# Side-chain changes in a nanobody against Ribonuclease P protein component 2

The target was Ribonuclease P protein component 2 from Candidatus Woesearchaeota archaeon.

Target sequence: MKPLLPSLRERKRYLVYEIISNGPIQDTKTVSKTFWSAFNRYLGELGCSQAGIMILEDKYNKQNQRGVIRVNNKFVDKIIANLALIDNIDNQKTIVNTVGVSGTLKKAQGKYIAA

Starting nanobody, numbered sequentially along the chain: QVQLVESGGGLVQAGGSLRLSCAASGLTDDFILVGWFRQAPGKEREFVAAILSDGDTLYADSVKGRFTISRDNSKNTQYLQMNSLKPEDTAVYYCAAMLRGSGSYYYSFLYWGQGTQVTVSS

Structure prediction before any mutation:
Amino acid sequence: MKPLLPSLRERKRYLVYEIISNGPIQDTKTVSKTFWSAFNRYLGELGCSQAGIMILEDKYNKQNQRGVIRVNNKFVDKIIANLALIDNIDNQKTIVNTVGVSGTLKKAQGKYIAA
Amino acid sequence: QVQLVESGGGLVQAGGSLRLSCAASGLTDDFILVGWFRQAPGKEREFVAAILSDGDTLYADSVKGRFTISRDNSKNTQYLQMNSLKPEDTAVYYCAAMLRGSGSYYYSFLYWGQGTQVTVSS
């Protein structure tokens, strides 16, 4: 049995988000930059580190504008709330909704993104 | 089913204080966030403050240190204590709630109050 730091023992959740916008949002770098700005503003650098946030840019589906964020389970609701406060990406008015949360990446992709 | 009713708005002198209330009916323990937004004339609606179901709070930078959000869970009521008010705080203040989706995790600000006017004179 290996000892683990508390942050490494926390369960990870895979949050699937959807960007609702009039025009397409296809630049994953701009999406990630906008998300990190929102997370840093409301959680701070320490909070973001504790949340264990990983934005999986390579999992962004440009057709339905859905992607995946991995986060520690204790921070899921905070991430959902921070995403919902985003109202503009790439100079377009947006709503960033959470479609679902799964315990595995495979389930998140199969259930919420592959549709 | 969720209804949000704001009260406590009004006219106040700069430097003064107001306490807004938002009474919620139909709100379950399964909410993500309850909070306040505001919209000044000619401006887009902006976030002010929120309280999450675990009690953690979020504030816009423009109100940190001056505004305090709180919640009485037994009454399904949230409060916004606004101190050291400035003319720039003049706006219609909206109460809002975000619920956890049933069956699917579709989350959005689904519920909004009608708004209460806050006017801060110099």
């Amino acid at each position: 049995m290996k000892p683990l730091l508390p942050s490494l023992r926390e369960r990870k959740r895979y949050l699937v988000y959807e960007i609702i916008s009039n025009g397409p949002i296809q630049d994953t770098k701009t999406v990630s930059k906008t998300f990190w700005s929102a997370f840093n503003r409301y959680l701070g650098e320490l909070g973001c580190s504790q949340a264990g946030i990983m934005i999986l840019e390579d999992k962004y589906n440009k057709q339905n504008q859905r992607g995946v964020i991995r986060v520690n389970n204790k921070f899921v609701d905070k991430i959902i709330a921070n995403l919902a406060l985003i109202d503009n990406i790439d100079n377009q008015k947006t709503i960033v909704n959470t479609v679902g949360v799964s315990g595995t990446l495979k389930k998140a992709q199969g259930k919420y993104i592959a549709a | 089913q969720v209804q949000l009713v704001e009260s406590g708005g009004g006219l106040v002198q700069a430097g003064g204080s107001l306490r807004l209330s938002c009474a919620a009916s139909g709100l379950t323990d399964d909410f993500i966030l309850v909070g306040w937004f505001r919209q000044a004339p000619g401006k887009e609606r902006e976030f002010v403050a929120a309280i999450l179901s675990d009690g953690d709070t979020l504030y816009a930078d423009s109100v940190k240190g001056r505004f305090t959000i709180s919640r009485d869970n037994s009454k399904n009521t949230q409060y916004l204590q606004m101190n050291s008010l400035k003319p720039e705080d003049t706006a219609v203040y909206y109460c809002a709630a975000m619920l956890r989706g049933s069956g699917s995790y579709y989350y959005s600000f689904l519920y909004w109050g009608q708004g209460t006017q806050v006017t801060v004179s110099s």

All structures and binding effects were computed with a model, not measured.

## CDR1 and CDR3

Step 1 combined L33→F, Y105→F and S108→Q, and the predicted outcome was a loss of affinity against the starting design, which remained the reference. Binder F33 still lay against target A81, F105 settled on target Y112, and Q108 reached target I80 and hydrogen-bonded to the T98 backbone. However, binder Y106 left target V99 and binder E44 approached the like-charged target D87, which may have outweighed those gains.

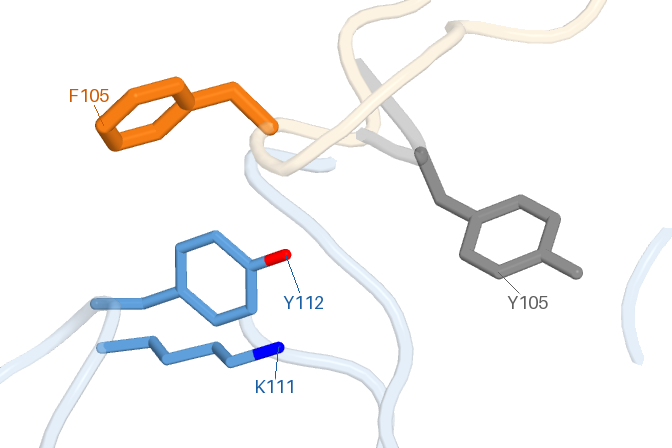
Y105→F near target K111 and Y112, with the old binder laid onto the new pose (old side chain gray, new orange, target blue). In every panel, a dashed line is a polar contact in that particular model; some don't hold up in repeat predictions, and the text doesn't count them.

With I32→F, R100→E, Y105→K and F109→V in step 2, the complex was predicted to be far less stable. No reliable pose emerged. In the reference, binder I32 rested on target helix residues D77, I80 and A81, and R100 formed a salt bridge with target D77. Crowding by phenylalanine and repulsion between carboxylates were both plausible causes.

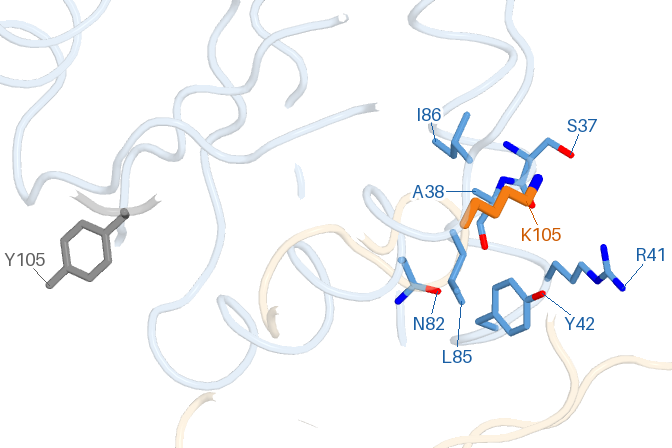
Y105→K, with the variant laid onto the earlier pose and target R41, Y42, N82 and L85 drawn.

## CDR2 position 58 and the CDR3 loop

When the binder carried L58→K in step 3, its predicted affinity fell. Leucine had packed against target Y42 and L85, whereas lysine hydrogen-bonded to the Y42 backbone. Although contacts appeared elsewhere, the salt bridge from binder E44 to target K93 was lost. A charged, flexible chain probably suited this largely nonpolar patch poorly.

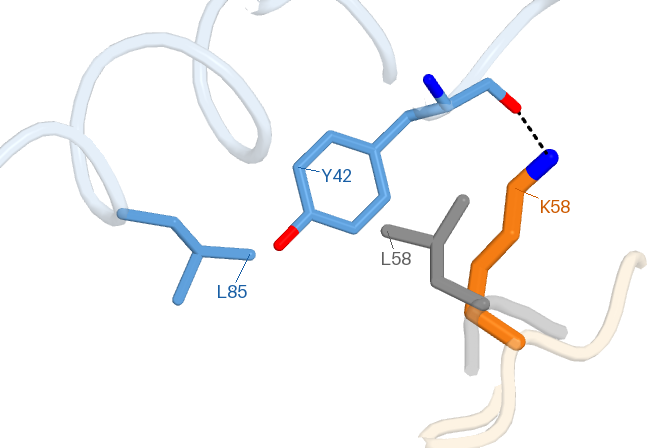
L58→K beside target Y42 and L85.

Step 4 tested S108→T, and the model judged it inconsequential. Both side chains only grazed target N97, so the added methyl group apparently found little to touch. The reference was kept.

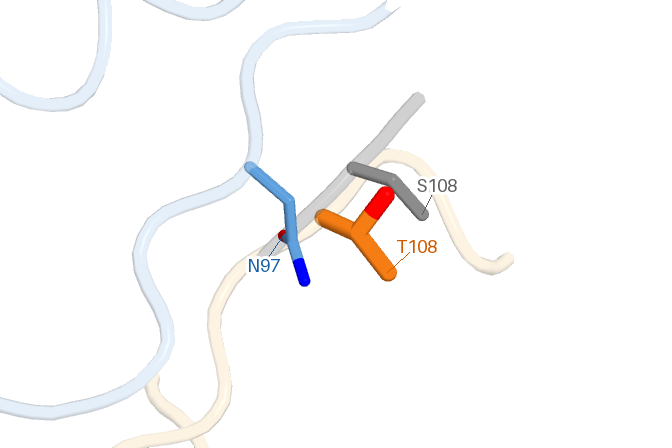
S108→T beside target N97.

In step 5, the computed affinity of the L58→M, M98→V and Y106→M variant came out behind the reference. Binder M58 still covered target Y42 and L85, V98 still met target A84, and residue 106 moved from target V99 to V101. These similar contacts did not explain the loss.

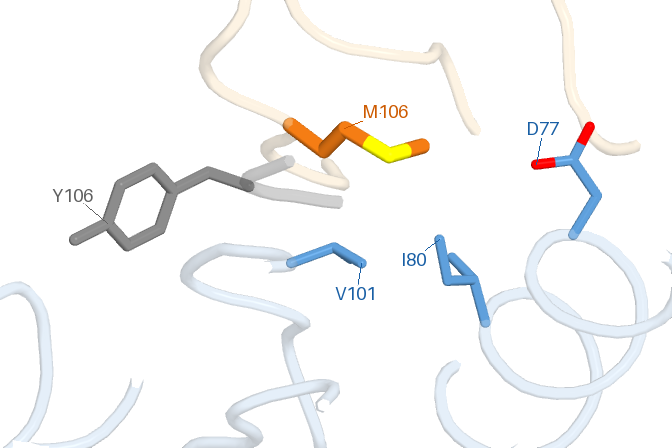
Y106→M with target D77, I80 and V101, the old binder laid onto the new pose.

Step 6, Y106→F, gave parity in predicted affinity and was not retained. Binder F106 exchanged packing on target V99 for T98 and V101, and made a main-chain hydrogen bond with V99. Binder S104 also gained a backbone hydrogen bond to target Y112. The tyrosine hydroxyl seemed dispensable in this setting.

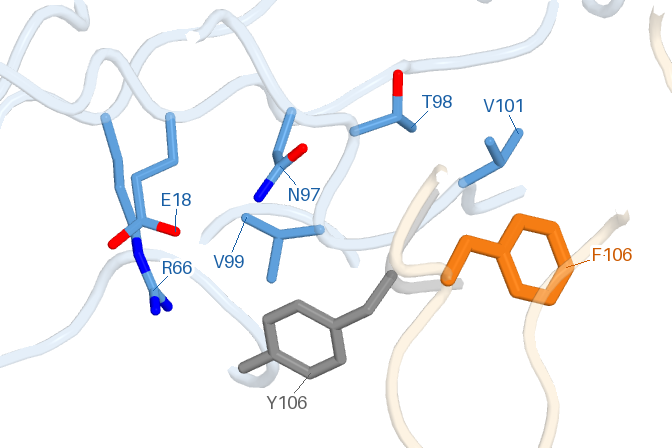
Y106→F among target T98, V99 and V101.

For L58→Y in step 7, the predicted outcome was a large gain of affinity, and this variant became the reference. The ring kept the contact with target Y42 and traded packing on target L85 for a hydrogen bond to N82, while binder Y106 lost its packing on target V99. Tyrosine probably fitted because it offered both an aromatic face and a hydroxyl within reach of the asparagine, which leucine, methionine and lysine could not.

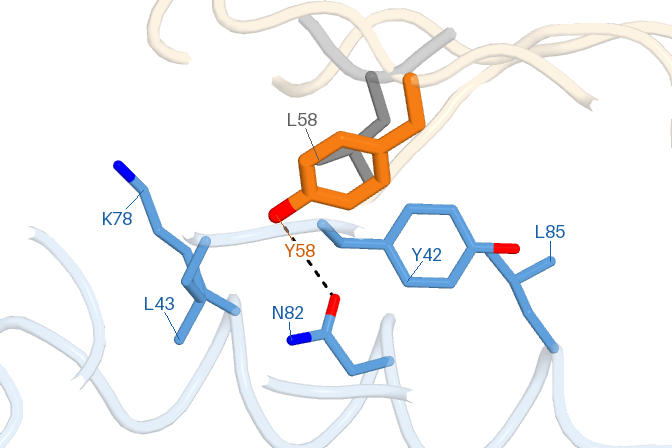
L58→Y with target Y42, N82 and L85.

## The loops facing target D77 and T98

With I32→G in step 8, the complex was expected to be far less stable. The model could not place the binder reliably. Glycine removed the side chain that had covered target D77, I80 and A81 and may also have loosened CDR1, suggesting that isoleucine was an anchor.

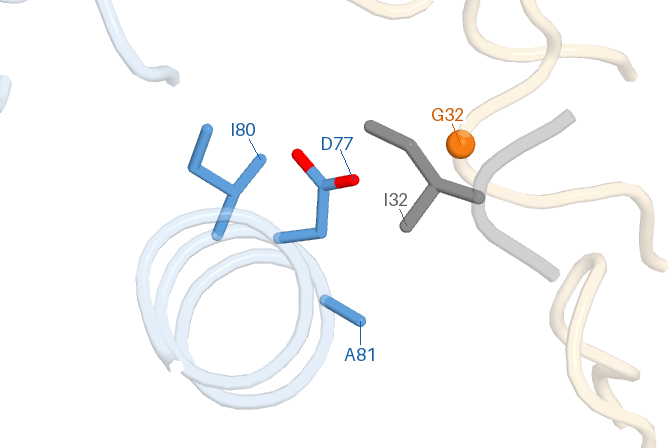
I32→G with target D77, I80 and A81.

When the binder carried Y59→F, R100→Y, Y105→W and S108→T in step 9, its modelled affinity fell sharply. The pose shifted, and binder Y100 replaced the salt bridge to target D77 with packing and a hydrogen bond. Binder T108 bonded to target N97, whereas serine had bonded to the T98 backbone, and binder residues 59 and 105 lost their light contacts. Losing the charge pair may have contributed, but it was not tested alone.

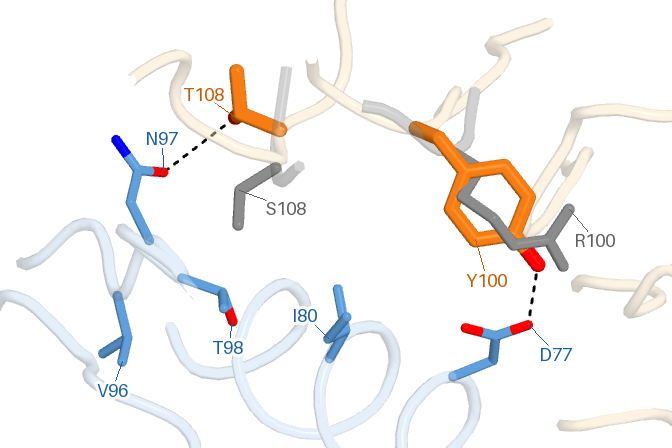
S108→T and R100→Y with target D77, N97 and T98.

Step 10 tested I32→Y, L33→N, Y107→F and S108→R, a set predicted to be strongly detrimental. Without a dependable pose, only the old contacts offered clues. Binder I32 and L33 had both presented aliphatic surface to target A81, and the small S108 had bonded to the target T98 backbone. Bulkier or more polar replacements could have disturbed either site.

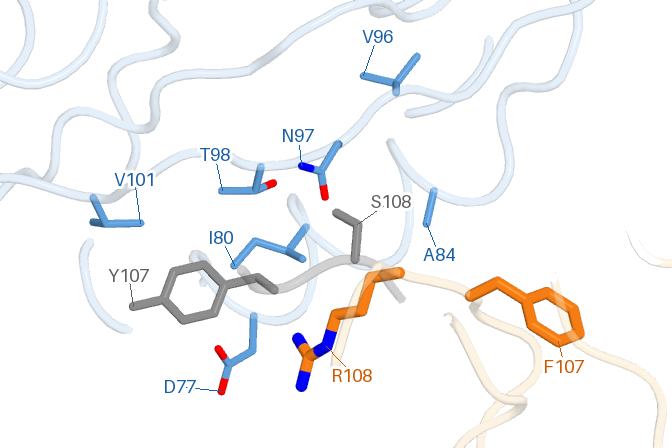
S108→R and Y107→F with target I80, N97 and T98.

In step 11, the computed affinity of the I32→Y, Y58→L and S108→T variant came out far behind the reference. Its placement was again uncertain. Leucine could not supply the hydrogen bond to target N82, and tyrosine at binder position 32 may have been too large for the helix surface.

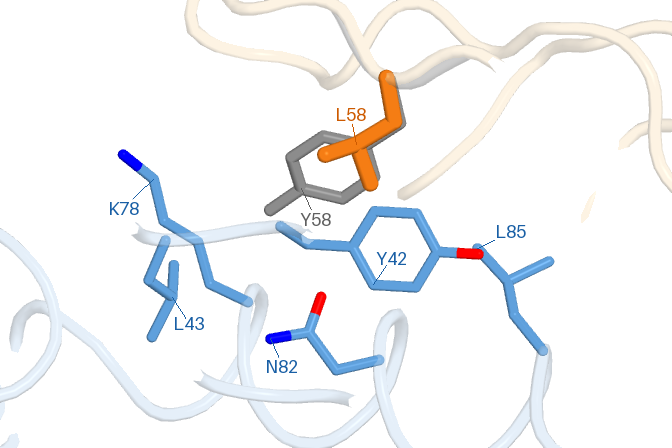
Y58→L with target Y42, N82 and L85, the variant laid onto the earlier pose.

## The target helix from D77 to L85

Step 12, comprising L33→M, Y107→V and L110→F, gave a predicted affinity gain and became the reference. Binder M33 kept target A81 and extended to L85, and F110 lay on target A84, where leucine had made no lasting contact. Binder residue 107 still only brushed target T98, while Y106 gained target G100. Wider nonpolar coverage of the helix was a likely cause, although no single change could be credited.

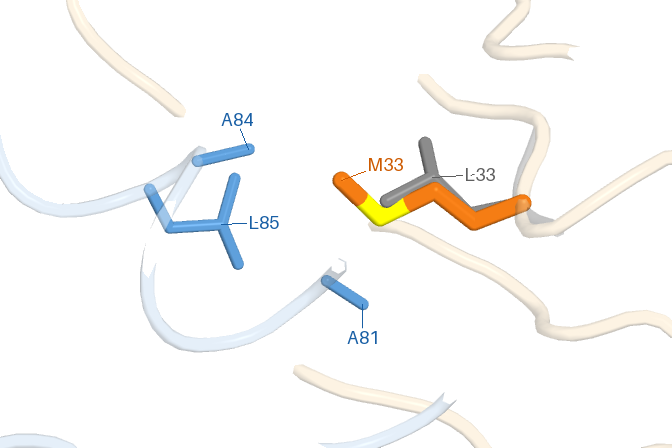
L33→M with target A81, A84 and L85.

For I32→N, L52→M, Y105→K and Y106→F in step 13, the predicted outcome was a loss of affinity. Binder N32 touched target D77 and bonded to its backbone but gave up I80 and A81. Binder M52 added target A81 to its K78 contact, and K105 found no stable partner. Hydrogen bonds from binder residue 106 to target V99 and from Y58 to target N82 disappeared. Those losses and the thinner packing at position 32 may all have mattered.

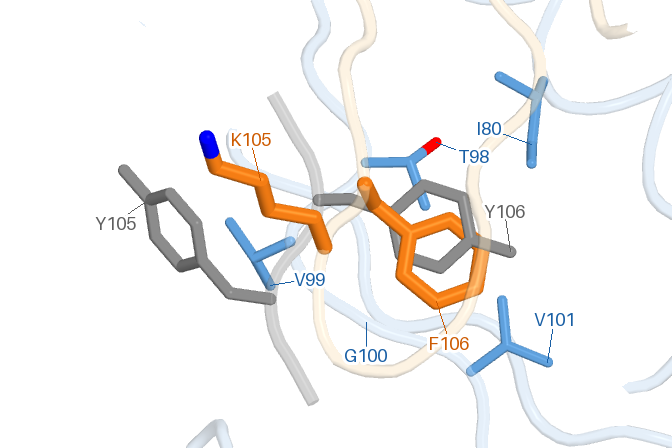
Y106→F and Y105→K with target I80, V99, G100 and V101.

With I32→Y, M33→F, L52→Q and D54→Q in step 14, the complex was predicted to be far less stable. No trustworthy pose was obtained. The changes put large rings at both helix-facing CDR1 positions and altered two binder partners of target K78: L52, which had packed against it, and D54, which had paired with its charge.

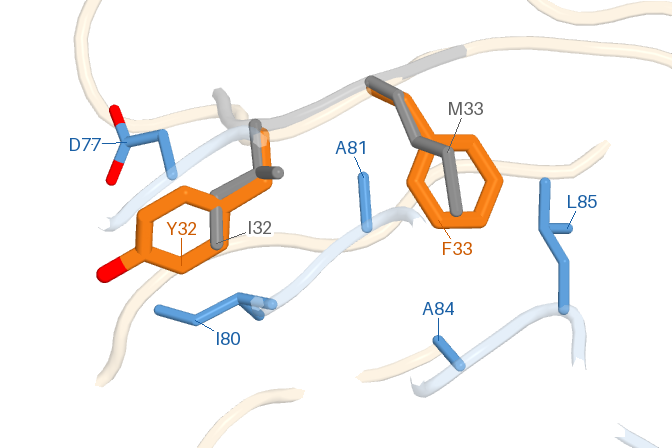
I32→Y and M33→F with target D77, I80, A81 and L85, the variant laid onto the earlier pose.

## The target Y42 patch and the N97–V101 strand

When the binder carried F31→I, Y58→L, M98→L and S108→T in step 15, its predicted affinity fell steeply. The binder shifted, losing the hydrogen bonds from its residue 58 to target N82 and from residue 108 to target T98, along with E44 packing on target K93. Binder L98 touched target A81 as well as A84, and residue 31 stayed out of contact. Given step 7, removal of the tyrosine was the leading suspect.

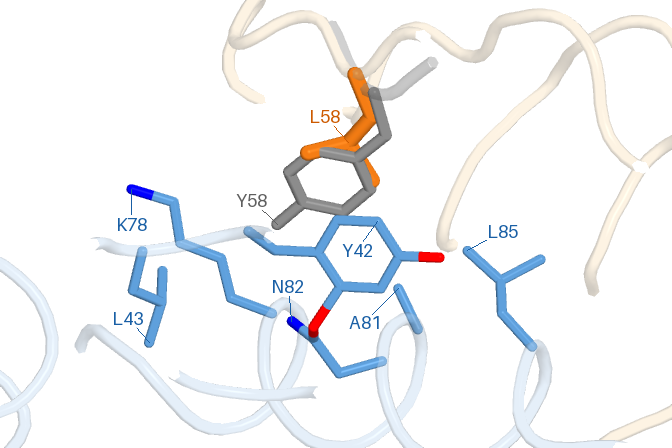
Y58→L with target Y42, A81, N82 and L85.

Step 16 tested V107→Y, and the computed verdict was no real difference, so the reference stood. Valine had skimmed target T98, and tyrosine merely skimmed N97 and T98, consistent with a peripheral position in this loop arrangement.

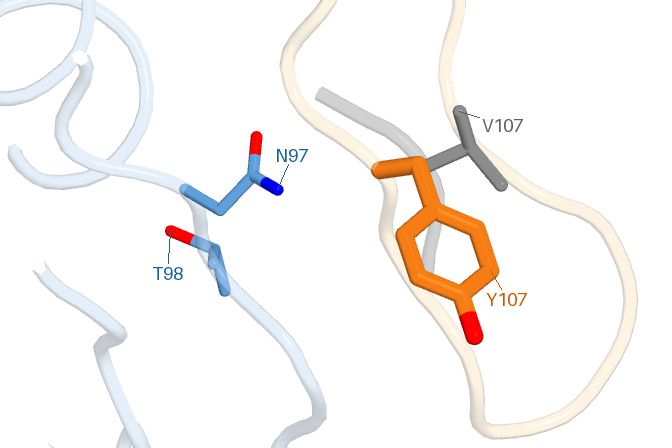
V107→Y beside target N97 and T98.

In step 17, the modelled affinity of the Y58→L, S104→G and V107→G variant came out far behind the reference. Binder L58 again kept target Y42 but lost N82, and G104 lacked the backbone hydrogen bond to target Y112. New packing of binder D56 on target K78 did not compensate. The result again pointed to position 58, although the glycines may also have made CDR3 more flexible.

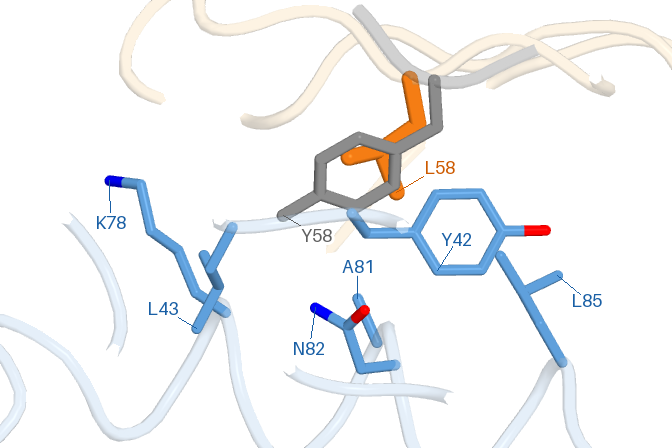
Y58→L with target Y42, K78 and N82.

Step 18, comprising M98→L, S104→G, V107→Y and F109→Y, gave a predicted affinity gain and became the reference. Binder Y107 now lay against target I80, T98, G100 and V101, with main-chain hydrogen bonds to T98 and V99. Binder Y106 left target G100 and V101 and bonded to E18, Y105 bonded to target R66, and L98 moved from target A84 to I80. Binder G104 and Y109 made no lasting contact, and S108 lost its bond to target T98. Because V107→Y alone had been neutral, the closer pairing with the strand probably depended on the accompanying changes.

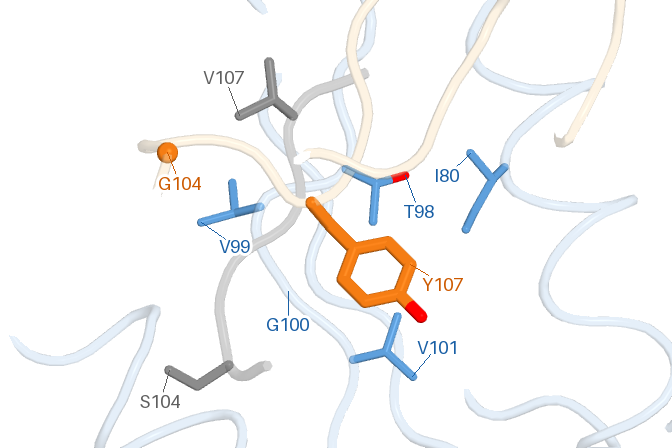
V107→Y and S104→G with target I80 and T98 to V101, the old binder laid onto the new pose.

## The whole interface

The step 18 design was the best overall, with a confidently modelled interface and predicted binding far better than at the start. It carried L33→M, L58→Y, M98→L, S104→G, F109→Y and L110→F, with position 107 restored to tyrosine.

Final sequence: QVQLVESGGGLVQAGGSLRLSCAASGLTDDFIMVGWFRQAPGKEREFVAAILSDGDTYYADSVKGRFTISRDNSKNTQYLQMNSLKPEDTAVYYCAALLRGSGGYYYSYFYWGQGTQVTVSS

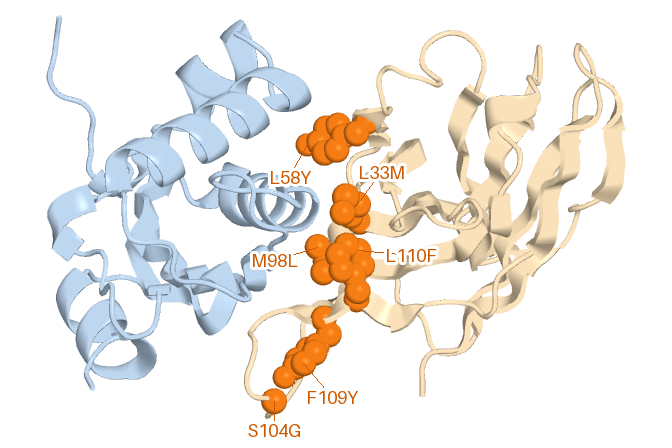
The final complex, with the target pale blue, the binder pale orange and side chains that differ from the start as orange spheres.

The predictions most clearly favored two binder residues: isoleucine at 32, against the target helix around D77 and I80, and tyrosine at 58, spanning target Y42 and N82. As parts of combined changes, they favored nonpolar M33, L98 and F110 over target I80, A81, A84 and L85, and CDR3 tyrosines at 105 to 107 that engaged target R66, E18 and the T98–V101 strand. The best design also kept framework F37 and F47 on target L85, and paired binder D54 and D56 with target K78, R100 with target D77, E44 with target K93, and D61 with target R41.

The predictions disfavored glycine at binder position 32 and leucine or lysine at 58. On the weaker evidence of combined changes, they also argued against aromatic residues or asparagine at 32, and against removing the charges that faced target D77 and K78.